Engineer: The site on this Imm7 family immunity protein from Kribbella lupini is largely helical, with acidic and basic side chains scattered among nonpolar ones. How does a minibinder cover the greasy patches without leaving nearby charges unpaired?

The target sequence is MHEVNLWFCLQEAGDDWEFAEVREKALRIEQLITGFDAHTIKADFRILNGKYYVTLTCFANRPRAHELGIIDSLVSEVVHLLPGSYGLIYERDDERTDFPGHDAFKVTVLARGKLSVRVDPFLSPVSLVVDDEEGMSDGG

The starting binder is GVDFSGWTAEEIRAYFQQQMSRLIEKFEDSDGEEARQAFNDAYLRLLRQQFRELDKAKARAAQ

Modelled complex:
Amino acid sequence: MHEVNLWFCLQEAGDDWEFAEVREKALRIEQLITGFDAHTIKADFRILNGKYYVTLTCFANRPRAHELGIIDSLVSEVVHLLPGSYGLIYERDDERTDFPGHDAFKVTVLARGKLSVRVDPFLSPVSLVVDDEEGMSDGG
Amino acid sequence: GVDFSGWTAEEIRAYFQQQMSRLIEKFEDSDGEEARQAFNDAYLRLLRQQFRELDKAKARAAQ
Repeated sequence: MHEVNLWFCLQEAGDDWEFAEVREKALRIEQLITGFDAHTIKADFRILNGKYYVTLTCFANRPRAHELGIIDSLVSEVVHLLPGSYGLIYERDDERTDFPGHDAFKVTVLARGKLSVRVDPFLSPVSLVVDDEEGMSDGG
Repeated sequence: GVDFSGWTAEEIRAYFQQQMSRLIEKFEDSDGEEARQAFNDAYLRLLRQQFRELDKAKARAAQ
């Protein structure tokens, strides 16, 4: 099982006063995601209050190389065209053997033109800790 | 390759859309990190070539 949830706000590096240039580059990202041809990927491009947002989800039991490669291409193109962009990629892969491994949710942080990988400190896909002993007595 | 000097932006988009679709078909049954990397590299190359040719077409139409 491979799960991806991606959220980016698209921006130029360090200065978003050049609204027309940011718009042109953001529309290239829209063109990219509109051209995705994979049923496991749902991507959305939104303009809200003069800001540009991309969201993407991918759920696949056995993701193909092109499905994952398309996501990689989106990320690389955002970093290339719009290095001021920021956001998160939240993912799980139960077959992952490298850091952070299959026993953790991977968080990739996009900020200041760089991607940095973190382990999610809040959730574990393999931790089955049920603290709430009275879960079946919960009336809610 | 292809000489785009007489092409409209619409024709250029259609060409690269077809090339990207062919690339997806080539990798349809491929798995693993090597295939993922190879696809990513090729797909980015097509995308960036497309944007360069679209910029040239825009410049030609403006002259």

Analyst: All structures and binding outcomes here are computed, not measured. The binder lays its second helix along the site, with support from the first helix and the connecting loop. Each mutant is built on the incumbent, the best design so far, and compared with it. Mutations always refer to binder residues.

Engineer: What do R36M and F51E do in the second helix?

Analyst: Predicted binding is far weaker. Binder R36 lies against target A65 and L68 and forms a salt bridge with D72, while binder F51 rests on target R28. Methionine cannot pair with a charge, and glutamate gives up the aromatic face. The mutant has no reliable pose, and either mutation could be responsible.

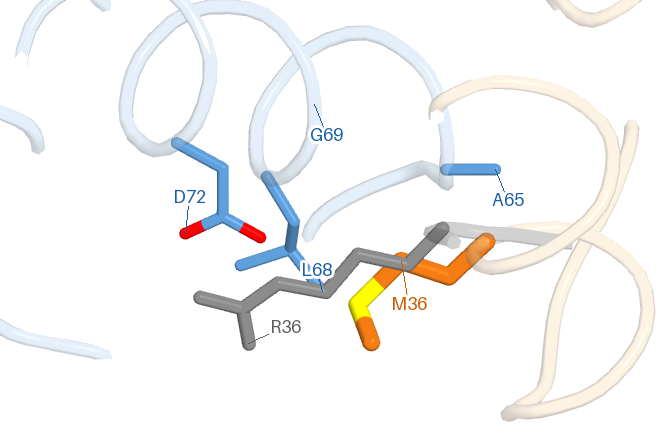
R36M beside target A65, L68, G69 and D72, with the old side chain gray, the new one orange and target residues blue. Here and below, any dashes link polar atoms that lie close in one sampled model; the text goes by what most predictions agree on, which may be fewer bonds.

Engineer: And R48K with Q50P, in the same helix?

Analyst: These also make predicted binding much weaker. Binder R48 pairs with target E77 and leans on H80, whereas binder Q50 only grazes target Q31. Lysine keeps the charge without arginine's flat guanidinium group, and proline tends to break helices. Either might explain why no dependable complex emerges.

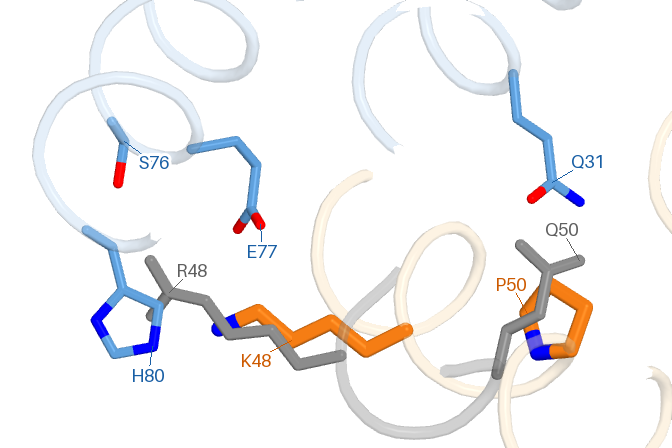
R48K and Q50P with target Q31, S76, E77 and H80.

Engineer: Suppose R36M comes with I24L, in the first helix.

Analyst: Again, predicted binding is far weaker. Binder I24 normally touches target H66, but this mutant cannot be placed with confidence. R36M has now appeared in two such mutants, which casts suspicion on losing the bridge to target D72, without isolating it.

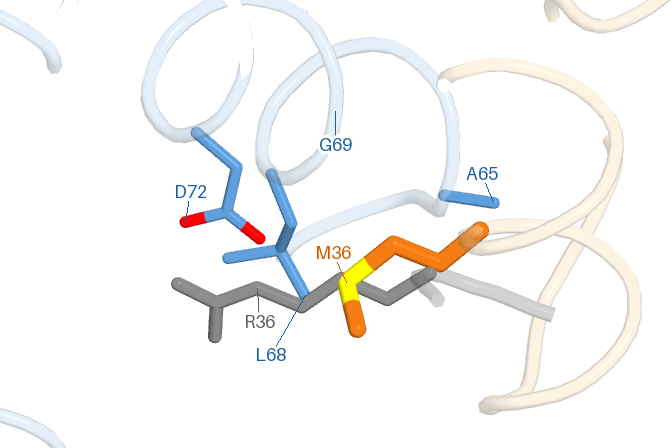
R36M near target A65, L68, G69 and D72.

Engineer: What about I24V and F51M?

Analyst: The model gives weaker binding. Binder V24 still meets target H66, M51 still meets target R28, and binder Y43 gains contact with target I70. A smaller branch and a flexible chain replacing a ring may cover those partners less well, though the contacts alone do not explain the loss.

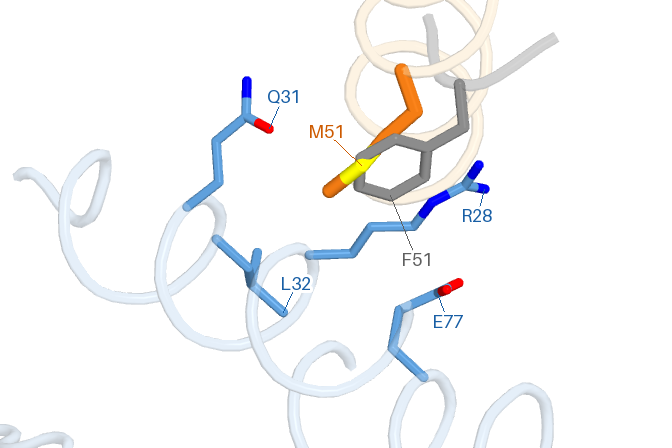
F51M among target R28, Q31, L32 and E77.

Engineer: How do F39T and Q50L fare in the second helix?

Analyst: Predicted binding becomes much weaker, and the pose is uncertain. Binder F39 spreads across target H66, G69 and I70. Glycine has no side chain, leaving room that a ring can fill and threonine probably cannot. Q50L is more peripheral, but its share is unknown.

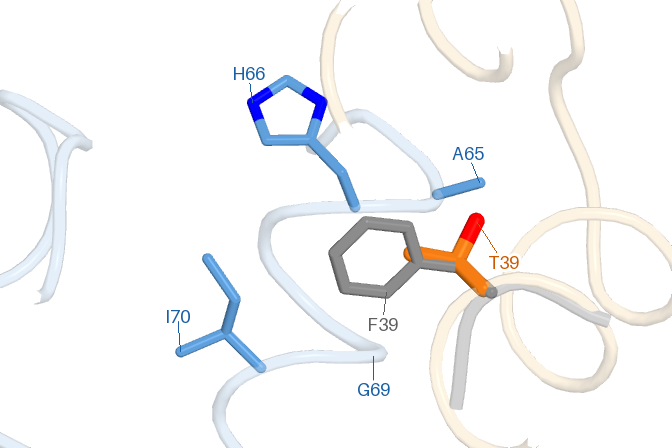
F39T overlaid on the incumbent's pose, with target A65, H66, G69 and I70.

Engineer: Take S30D in the loop, with Q37R in the second helix.

Analyst: Predicted binding is stronger, so both carry forward into a new incumbent. Binder D30 keeps serine's backbone-to-backbone hydrogen bond with target A65, and position 37 has no lasting target contact before or after. Elsewhere, binder E28 gains a hydrogen bond to target H66, and binder Y43 reaches target I70. The effect may be indirect, perhaps through loop shape, and neither mutation can claim it alone.

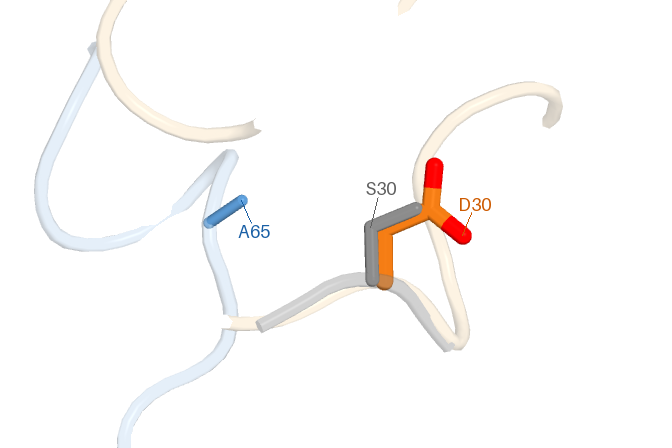
S30D next to target A65.

Engineer: What follows from D30E and F39Y?

Analyst: Far weaker predicted binding, with no trustworthy pose. Glutamate lengthens the loop residue whose backbone binds target A65. Tyrosine adds a hydroxyl to the ring lying on target H66, G69 and I70, where it might lack room or a partner. Both look conservative, yet the pair is poorly tolerated.

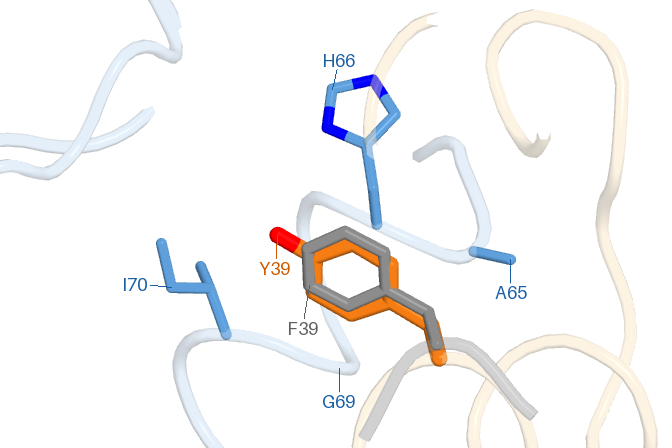
F39Y against target A65, H66, G69 and I70.

Engineer: And A35M plus L44R, both in the second helix?

Analyst: Binding is expected to be much weaker. Binder M35 only brushes target A65, as alanine does. Binder R44 retains leucine's contacts with target S73 and S76 and adds a salt bridge to E77. However, binder E28 loses target H66, and binder R48 loses target H80. The new arginine may crowd R48, which already pairs with that glutamate. An extra salt bridge does not guarantee a gain.

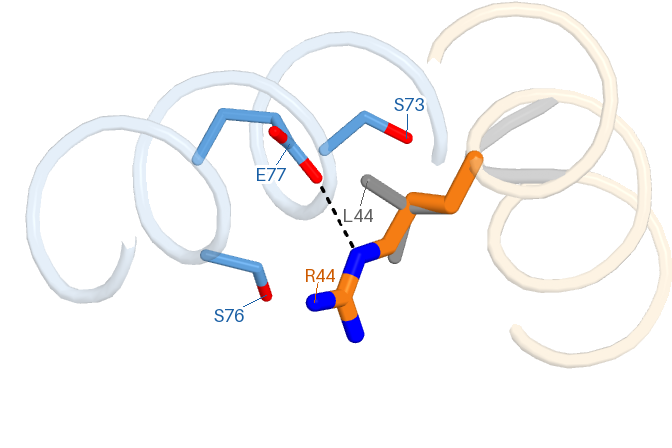
L44R with target S73, S76 and E77.

Engineer: What does R48F do alone?

Analyst: It leaves predicted binding far weaker, and no convincing pose remains. Phenylalanine could in principle lie against target H80, but cannot replace the salt bridge with target E77. Here the loss belongs to one mutation, suggesting that this position needs arginine's charge or shape.

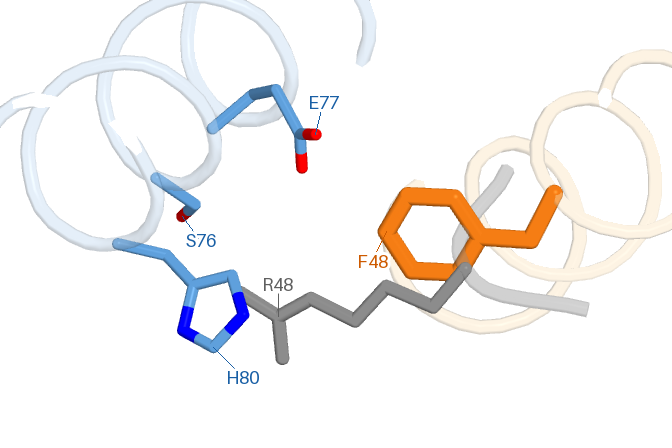
R48F near target S76, E77 and H80.

Engineer: How about a serine in each helix, I24S and N40S?

Analyst: Predicted binding is about the same, and the incumbent stays. Binder S24 still touches target H66. Binder N40 lies on target D72 and hydrogen-bonds to S73; serine keeps hydrogen bonds to S73 but sits against G69 instead. Binder Q17 gains a hydrogen bond to the target G35 backbone and binder D31 pairs with target R62, while binder E28 loses target H66. Gains and losses may cancel.

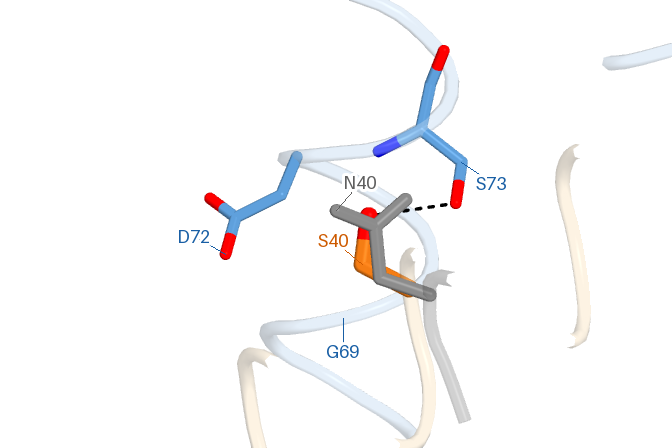
N40S with target G69, D72 and S73.

Engineer: And I24L with N40K?

Analyst: There is little change in predicted binding, so neither is kept. Binder L24 maintains contact with target H66. Binder K40 lies across target G69, D72 and S73, without asparagine's hydrogen bonds or a salt bridge. Contacts from binder E28, Y43 and L44 to target H66, I70 and S76, respectively, also disappear. Leucine being tolerated here adds to the suspicion of R36M in their earlier pairing.

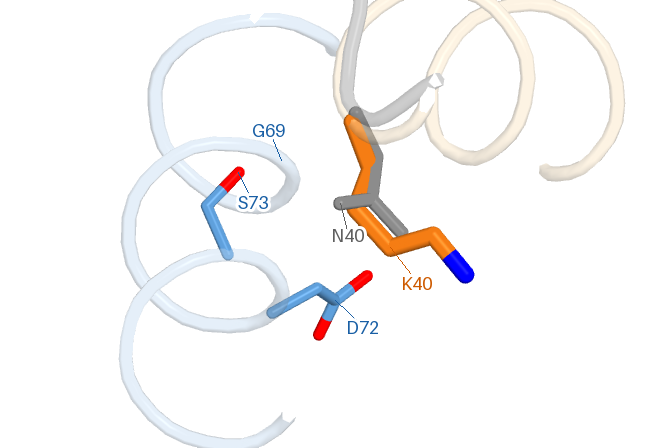
N40K beside target G69, D72 and S73.

Engineer: What if N40S is paired with Q50M?

Analyst: That gives stronger predicted binding and becomes the incumbent. Binder S40 trades asparagine's contact with target D72 for packing on G69 and a hydrogen bond to its backbone, while still bonding to S73. Binder M50 gives up the hydrogen bond that glutamine makes to target Q31 in the preceding incumbent, and binder E28 loses target H66. Serine may nestle closer, or methionine may favor the helix; the two are not separated.

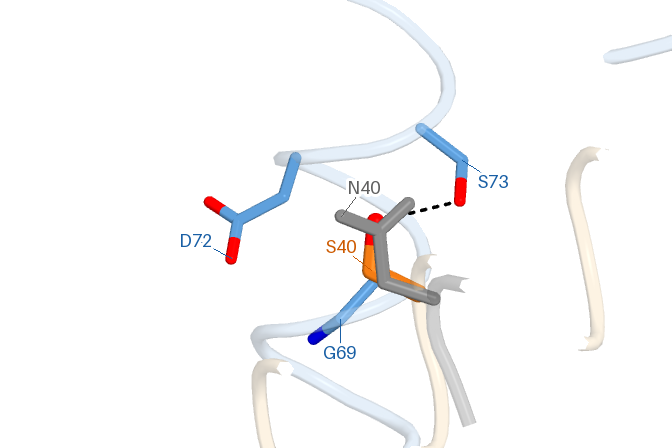
N40S alongside target G69, D72 and S73.

Engineer: What happens with R36Q and F51H?

Analyst: The prediction is much weaker binding, without a credible pose. In the incumbent, binder R36 bridges both target D72 and E91, which neutral glutamine cannot do. Histidine keeps a ring at binder position 51, facing target R28, but a smaller, more polar one. Either change could matter.

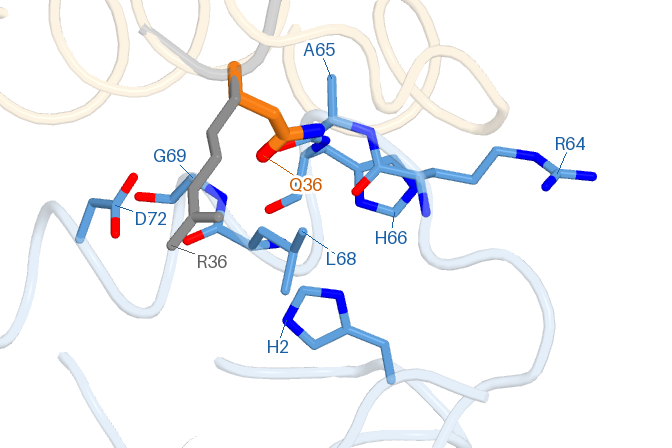
R36Q overlaid on the incumbent's pose, with target residues including A65, L68, G69 and D72.

Engineer: And I24V together with R36F?

Analyst: Predicted binding is far weaker here too, and the placement is unreliable. Valine trims the binder's contact with target H66. Phenylalanine might cover target L68 but offers no charge to D72 or E91. Every replacement of binder R36 so far removes its charge and fares badly, though always alongside another mutation.

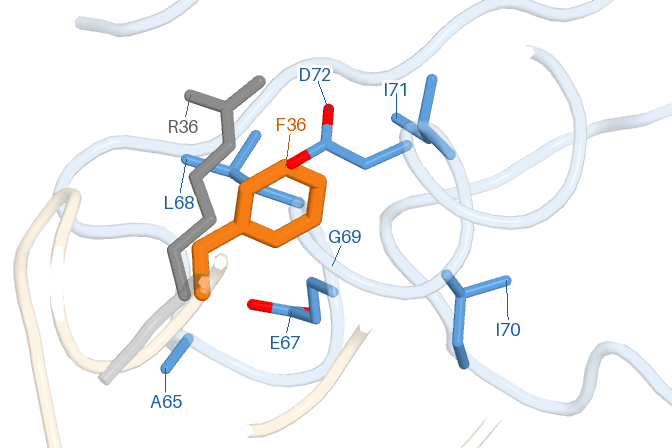
R36F overlaid on the incumbent's pose, with target residues including A65, L68, G69 and D72.

Engineer: What about restoring two starting residues, with D30S and S40N?

Analyst: Much weaker binding is predicted. Binder S30 keeps the backbone bond to target A65. Binder N40 still bonds to target S73 but returns to D72, giving up serine's packing and hydrogen bond at G69. Those shifts hardly explain so large a drop, but at least one of D30 and S40 evidently matters in this design.

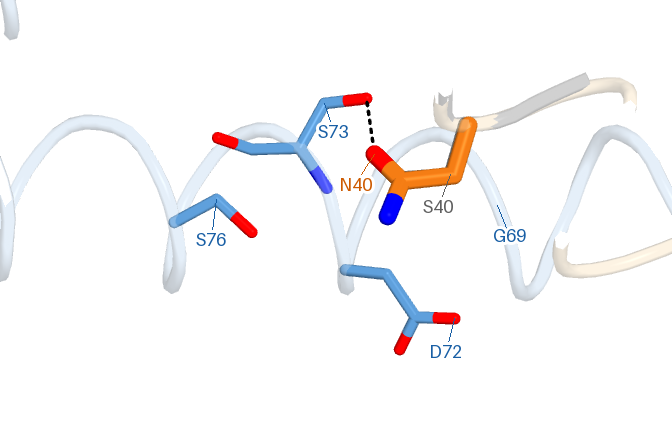
S40N with target G69, D72, S73 and S76.

Engineer: What does L47N do in the second helix?

Analyst: Predicted binding is essentially unchanged, and the incumbent remains. Binder L47 touches target L32 and E77; asparagine touches L32 and Q31 and hydrogen-bonds to the R28 backbone. Binder Y43 gains contacts with target L32, and binder R36 with target A65. Against that, binder E33, R36 and R48 lose target R96, E91 and H80, respectively. A polar residue seems acceptable here when it finds a partner.

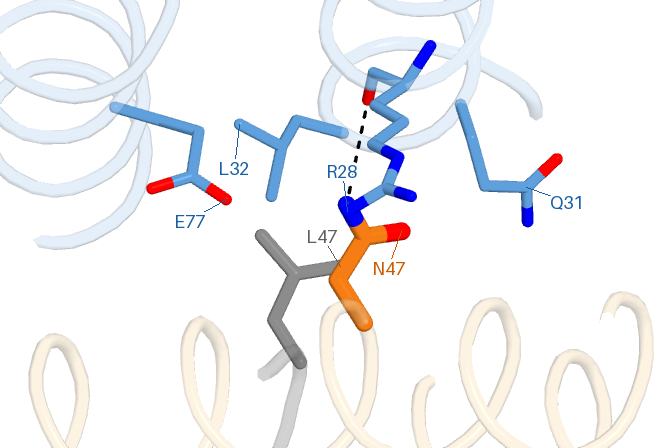
L47N among target R28, Q31, L32 and E77.

Engineer: And L47I?

Analyst: This mutation makes predicted binding stronger and joins the incumbent. Isoleucine touches target L32 and E77, just as leucine does. Binder Q17 gains a hydrogen bond to the target G35 backbone, binder R36 meets target A65, and binder Y43 meets target S73, although binder S40 loses its bond to target G69. Branching nearer the backbone may seat the helix slightly differently.

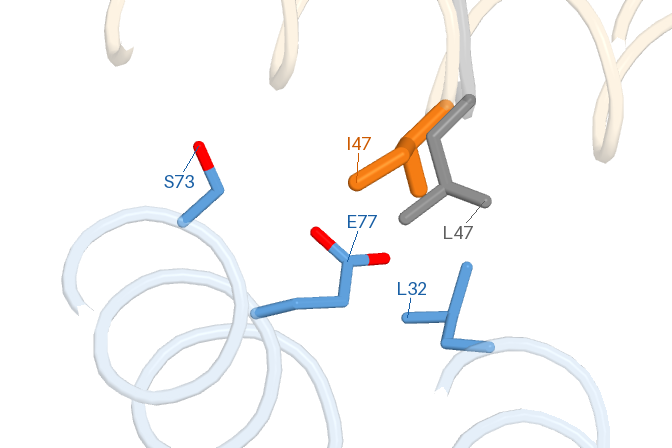
L47I with target L32, S73 and E77.

Engineer: How do F27L in the first helix and L44M in the second turn out?

Analyst: Predicted binding is far weaker, with no well-defined pose. Binder F27 only skims target H66, so its ring may matter more to the binder's own fold. Binder L44 sits on target S73 and S76, where flexible methionine may fit less snugly. Either could account for the loss.

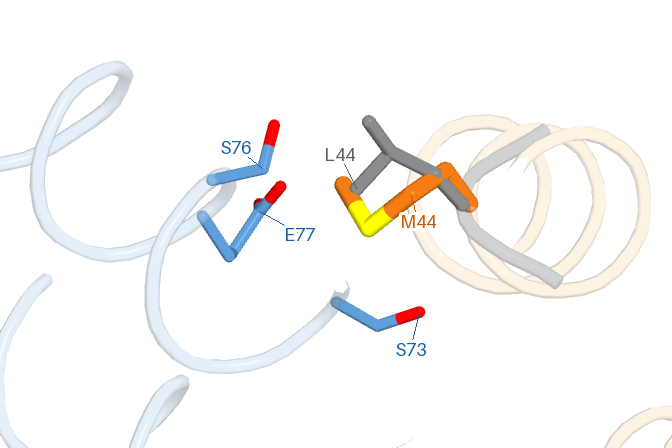
L44M near target S73, S76 and E77.

Engineer: Which design comes out best overall?

Analyst: The one carrying S30D, Q37R, N40S, L47I and Q50M. It has a confidently modelled interface and far stronger predicted binding than the start.

Its sequence is GVDFSGWTAEEIRAYFQQQMSRLIEKFEDDDGEEARRAFSDAYLRLIRQMFRELDKAKARAAQ

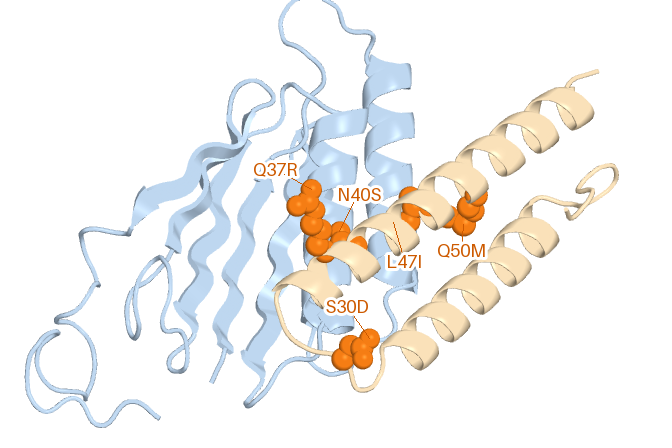
The whole final complex, with the target pale blue, the binder pale orange and side chains that differ from the start as orange spheres.

Engineer: So what does this target want from a binder?

Analyst: The predictions favor a helix with nonpolar packing held between charge pairs. Binder R36 serves target D72 and E91, and binder R48 serves target E77 and H80. Further along, binder D55 and K58 pair with target R28 and E24, though neither is varied here.

For packing, they favor binder F39 over target H66, G69 and I70, with Y43 on target I70 and S73, L44 on target S73 and S76, I47 on target L32 and E77, and F51 on target R28 and L32. A small hydrogen-bonding serine at binder position 40 and aspartate at loop position 30 are favored at least jointly. Binder position 24 appears more forgiving.

They argue against removing either anchoring arginine, replacing the phenylalanines, putting proline in the binding helix or changing binder L44 to arginine or methionine. Of these warnings, only R48F rests on a single mutation; the others are inferred from pairs.